# Fitting a nanobody to methylglutaconyl-CoA hydratase

How does a protein grip a surface that is both greasy and acidic? This site on methylglutaconyl-CoA hydratase, from the Bacteroidota/Chlorobiota group, sets a strand bearing valine and isoleucines beside a largely polar helix and a loop, with glutamates on all three. Covering hydrocarbon is generally favorable, but taking water from a polar group is costly unless a new partner replaces it.

Target sequence: MTTQPYVNIEIKNGVGIIEFFHPKSNSMPSSQLKNLAESFDTLGQNDEVKVILLKSKGERVFCAGASFDELLAIDSPEKGKTFFMGFANVINAMRKCPKIIVGCIEGKTVGGGVGIAAACDYAFATKNSSIKLSELSIGIGPFVIEPSVRRRIGLNALTELTLNPTQWRLAKWGKKKGLFHKISKDIHKESLNFAQEMTRYNLEASAEIKKAFWKDAEDMEALFEDRAATSGRLALSKFTQNTLAKIKEK

Starting nanobody (VHH): EVQLVESGGGVVQPGGSLRLSCAASGFTLSSYFLYWYRQAAGIERELIASISRLGATFYVDSVKGRFTISRDNSENTMYLQMNSLRAEDTGLYYCAAGRKYSVRNPGNLDYWGQGTLVTVSS

All structures and outcomes here are computed, so statements about binding describe predicted interface quality, untested by experiment. Residues are numbered sequentially along each chain, with no antibody numbering scheme. Every mutation is in the binder, and each candidate is built from and compared with the incumbent, the best design so far.

## CDR2 and CDR3 across the site

Problem: Is mutating A to Y at position 56, with T to S at position 57, likely to strengthen binding?

Solution: No, it probably weakens it. In the incumbent's CDR2, A56 rests against target V7 and I9 and hydrogen-bonds through its backbone to target N35, while T57 pairs backbone to backbone with the same strand residues. The candidate cannot be placed reliably. Tyrosine may be too bulky here, but the mutations are not tested separately.

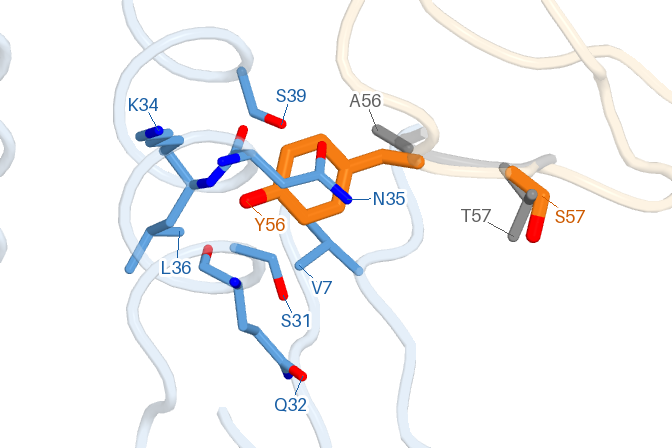
A to Y at position 56 and T to S at position 57, overlaid on the earlier pose, with old side chains gray, new ones orange, and target residues including V7, N35 and S39 blue. Each close-up shows one of several predicted models, with close polar atoms joined by dashes; the description keeps to bonds found in a majority of the models.

Problem: After G to H at position 55 and V to N at position 103, how well does this nanobody bind?

Solution: Probably less well than before. Binder G55 only grazes target V7, N35 and E38, while V103 in CDR3 lies against target I11. No dependable binding geometry emerges for the candidate, so crowding by histidine and loss of a nonpolar contact are only possibilities.

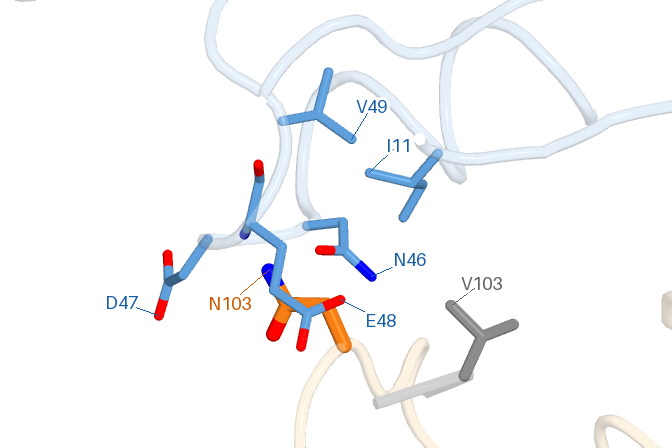
V to N at position 103, overlaid on the earlier pose near target I11, N46 and E48.

Problem: Tighter or looser binding after L to H at position 54 and T to H at position 57?

Solution: Looser, by prediction. Binder L54 leans on K34 and E38 of the target helix, its backbone hydrogen-bonding to the latter, and binder T57 pairs with the strand. Histidine rings might disturb either arrangement, but the candidate's placement is too uncertain to tell.

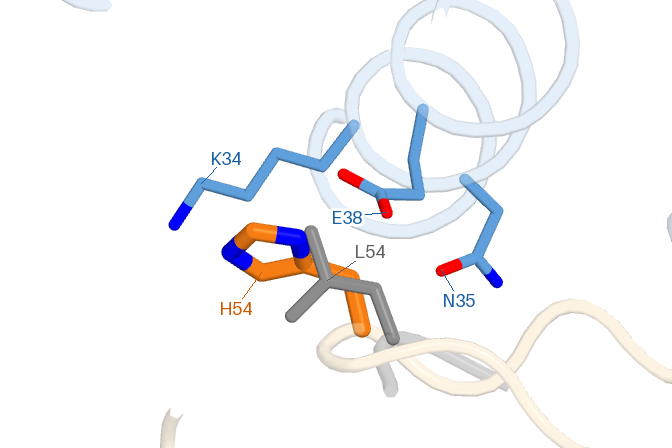
L to H at position 54, with target K34, N35 and E38.

Problem: Determine whether binding rises after Y to H at position 101 and R to H at position 104.

Solution: No, predicted binding falls. In CDR3, Y101 spans target I9, I11 and T42 and makes a backbone hydrogen bond to target N46, while R104 lies along target E48. Histidine is shorter than either and may not cover the same ground, though there is no trustworthy pose to confirm this.

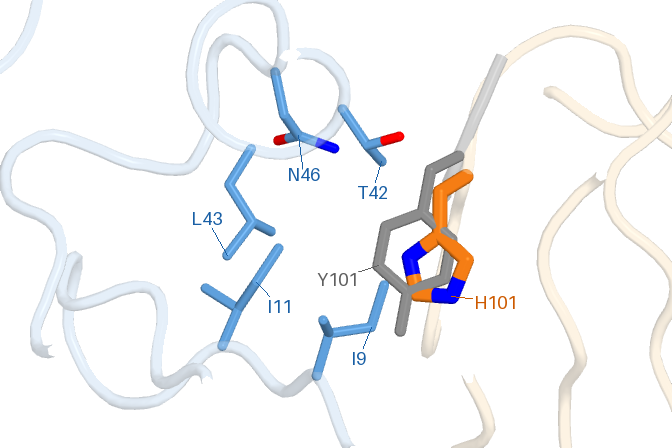
Y to H at position 101, overlaid on the earlier pose near target I9, I11, T42 and N46.

Problem: Is R to H at position 53 likely to strengthen binding?

Solution: No, it probably weakens it, and the starting design remains the incumbent. R53 in CDR2 forms a salt bridge with target E38, and this mutation alone leaves the nanobody without a convincing fit. The likely reason is that histidine, shorter and mostly uncharged at neutral pH, is a poorer partner for the carboxylate.

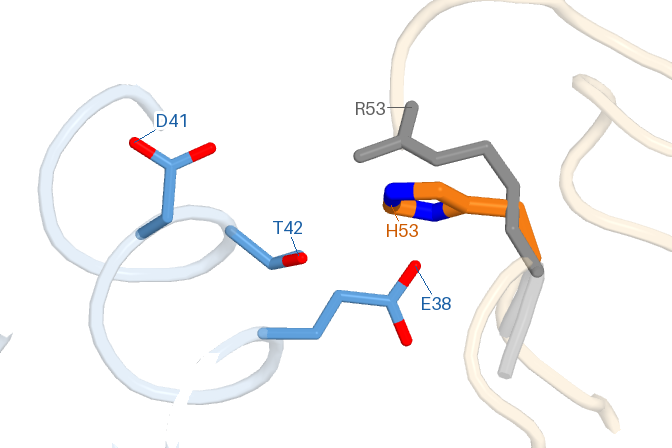
R to H at position 53, overlaid on the earlier pose near target E38, D41 and T42.

## The helix and its neighboring strand

Problem: After F to Y at position 33, how well does this nanobody bind?

Solution: Probably far better than before, and this candidate becomes the incumbent. F33 in CDR1 sits against target T42; tyrosine keeps that contact and adds a hydrogen bond to it. Elsewhere, binder L54 gains packing and a backbone hydrogen bond with target N35, and binder R104 gains a salt bridge with target E48. The benefit may therefore come from a broader settling of the interface.

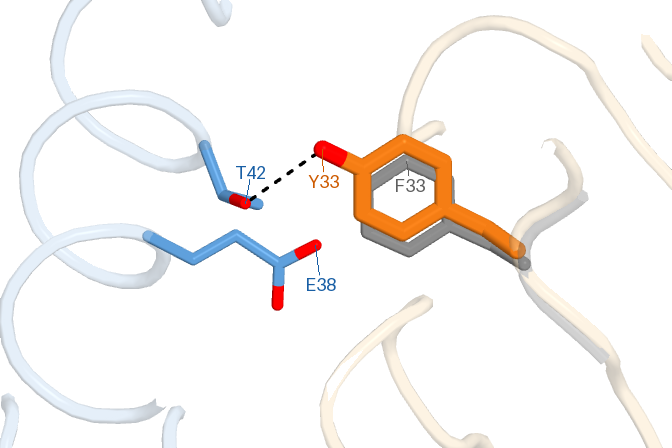
F to Y at position 33, with target E38 and T42.

Problem: Tighter or looser binding after S to T at position 52 and F to L at position 58?

Solution: Tighter, as modelled, and both mutations are carried forward. Binder T52 keeps serine's hydrogen bond to target E38. Binder L58 retains phenylalanine's contact with target I9 but not with E10, which now forms a salt bridge with K64 of the binder framework. Binder Y101 also loses touch with target I9. The smaller leucine may leave room for the salt bridge, but neither mutation can claim the credit alone.

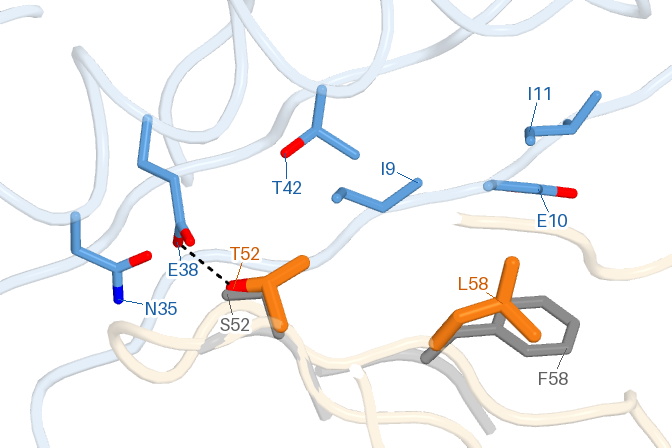
S to T at position 52 and F to L at position 58, with target I9, E10 and E38.

Problem: Determine whether binding rises after A to G at position 56.

Solution: No, it is predicted to fall sharply, so alanine stays. Glycine preserves the backbone hydrogen bond to target N35 but loses the packing against target V7 and I9. Alanine's methyl group appears to fill a small hydrophobic space, and glycine may also make the loop floppier.

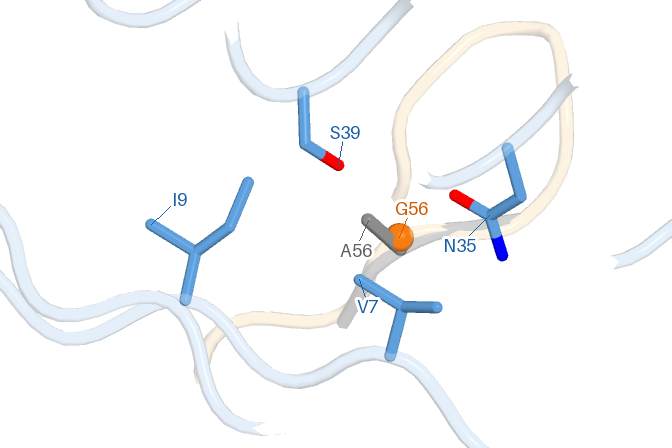
A to G at position 56, with target V7, I9 and N35.

Problem: Is A to M at position 56, with R to K at position 104, likely to strengthen binding?

Solution: No, it probably weakens it greatly. Binder M56 reaches beyond target V7 and I9 to N35, E38 and S39, and binder Y101 gains packing with target N46. Yet binder positions 54 and 56 lose their backbone hydrogen bonds to target N35, and binder T57 comes unpaired from the strand. Binder K104 touches target E48 without arginine's salt bridge. Methionine plausibly wedges CDR2 away, although lysine may share the blame.

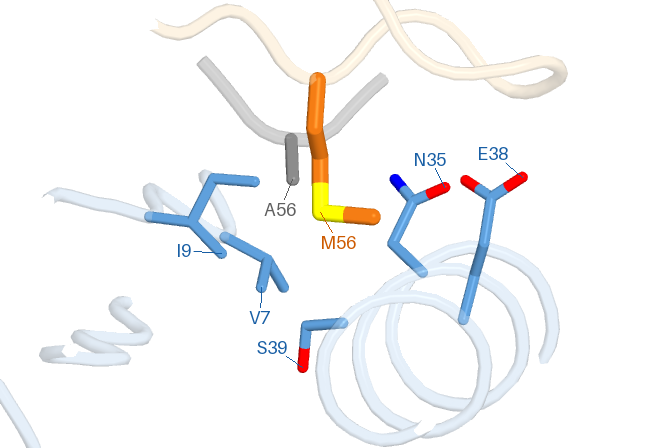
A to M at position 56, with target V7, I9, N35, E38 and S39.

Problem: After Y to F at position 33, how well does this nanobody bind?

Solution: Probably about as well as before, so the incumbent keeps Y33. Phenylalanine still meets target T42 but cannot hydrogen-bond to it. The contacts do not explain why the hydroxyl matters so much earlier and so little now. Perhaps an interface with binder T52 and L58 depends less on it.

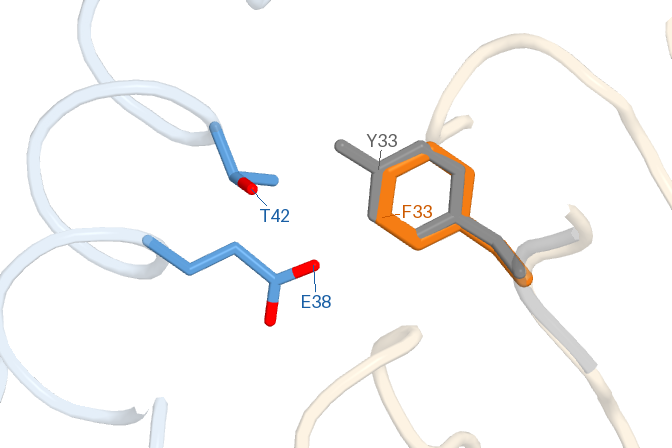
Y to F at position 33, with target E38 and T42.

## CDR3 at the acidic loop

Problem: Tighter or looser binding after R to K at position 104 and N to L at position 108?

Solution: Tighter, the prediction says, and both mutations join the incumbent. Binder K104 stays against target E48, trading the salt bridge for a backbone hydrogen bond, and the backbone of binder V103 now bonds to that glutamate too. Position 108 has no lasting target contact before or after. It could still influence the shape of CDR3, so the gain belongs to the pair.

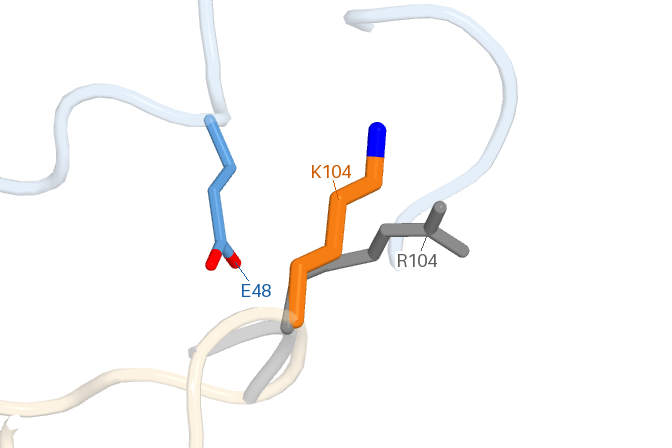
R to K at position 104, with target E48.

Problem: Determine whether binding rises after S to R at position 102.

Solution: No, computed binding falls, and serine stays. Binder S102 hydrogen-bonds to target E48, whereas arginine merely brushes target N46, and the backbone bond from binder V103 to target E48 disappears too. A small, well-placed hydroxyl seems to serve this carboxylate better than an extra positive charge on a long side chain.

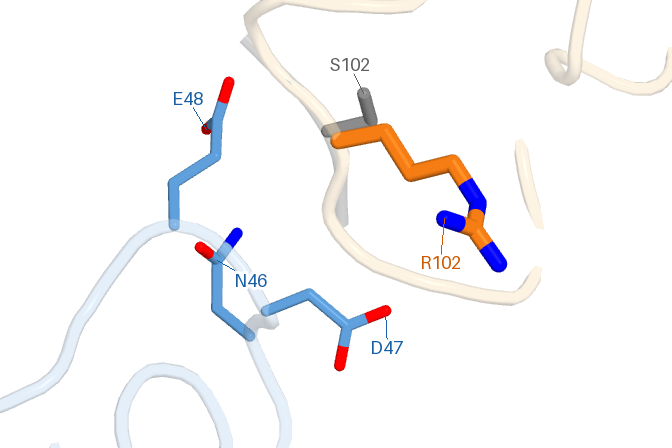
S to R at position 102, with target N46, D47 and E48.

## The surface around target T42

Problem: Is Y to W at position 33, with L to I at position 58, likely to strengthen binding?

Solution: No, it probably weakens it severely. The incumbent's Y33 touches and hydrogen-bonds to target T42, and its L58 meets target I9. The candidate finds no credible docking position. Tryptophan's larger ring or isoleucine's branch near the backbone might spoil the fit, but their effects cannot be separated.

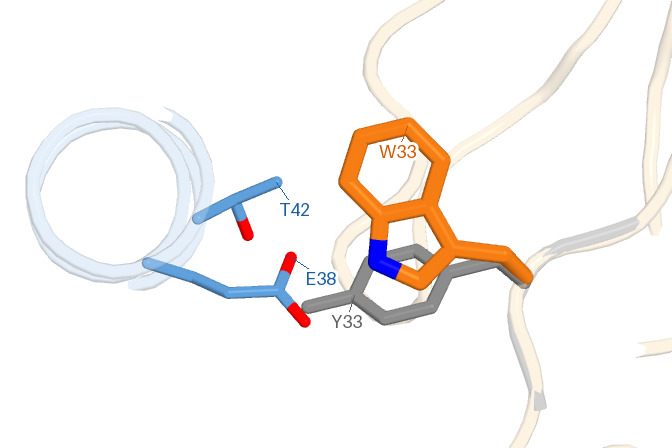
Y to W at position 33, overlaid on the earlier pose near target E38 and T42.

Problem: After R to Y at position 53 and Y to L at position 101, how well does this nanobody bind?

Solution: Probably far less well than before. Binder R53 holds target E38 by a salt bridge and a backbone hydrogen bond, while binder Y101 rests on target T42 and bonds through its backbone to target N46. The candidate's contacts are uncertain, but losing the charge at 53, the ring at 101, or both could account for the drop.

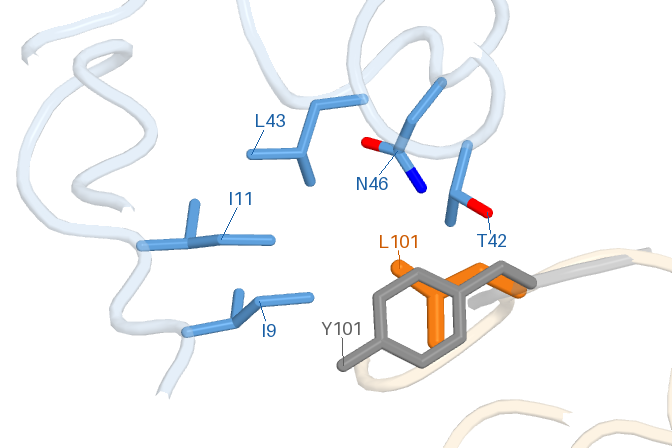
Y to L at position 101, overlaid on the earlier pose near target I11, T42 and N46.

## The whole interface

The best design overall carries F to Y at position 33, S to T at position 52, F to L at position 58, R to K at position 104 and N to L at position 108. Its interface is confidently modelled, and it is predicted to bind far better than the start.

Final sequence: EVQLVESGGGVVQPGGSLRLSCAASGFTLSSYYLYWYRQAAGIERELIASITRLGATLYVDSVKGRFTISRDNSENTMYLQMNSLRAEDTGLYYCAAGRKYSVKNPGLLDYWGQGTLVTVSS

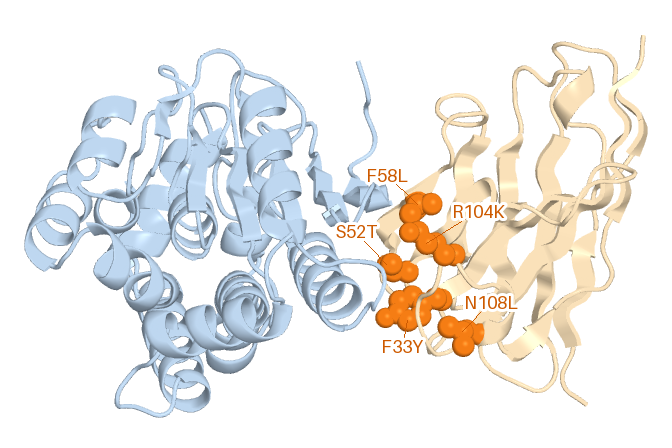
The final complex, with the target pale blue, the binder pale orange, and side chains that differ from the start as orange spheres.

What, then, does this target want? Along its strand, the predictions favor a close-fitting CDR2, with alanine at 56 and backbone pairing through T57. They also favor leucine at 58 together with threonine at 52, a combination in which binder K64 pairs with target E10, although binder D61 leaves a like charge nearby.

On the helix, they favor surrounding target E38 with a small hydroxyl side chain at binder position 52, arginine at 53 and leucine at 54. Target T42 is covered by aromatic rings: tyrosine at binder position 101 and at 33, where phenylalanine does about as well in one setting. At the loop, they favor meeting target E48 with serine at binder position 102 and the backbone of 103 and 104, as seen when binder K104 and L108 come together.

The predictions argue directly against histidine at binder position 53, glycine at 56 and arginine at 102. Bulky side chains at 56, tryptophan at 33 and smaller replacements at 101 also look risky, though that evidence comes only from paired mutations.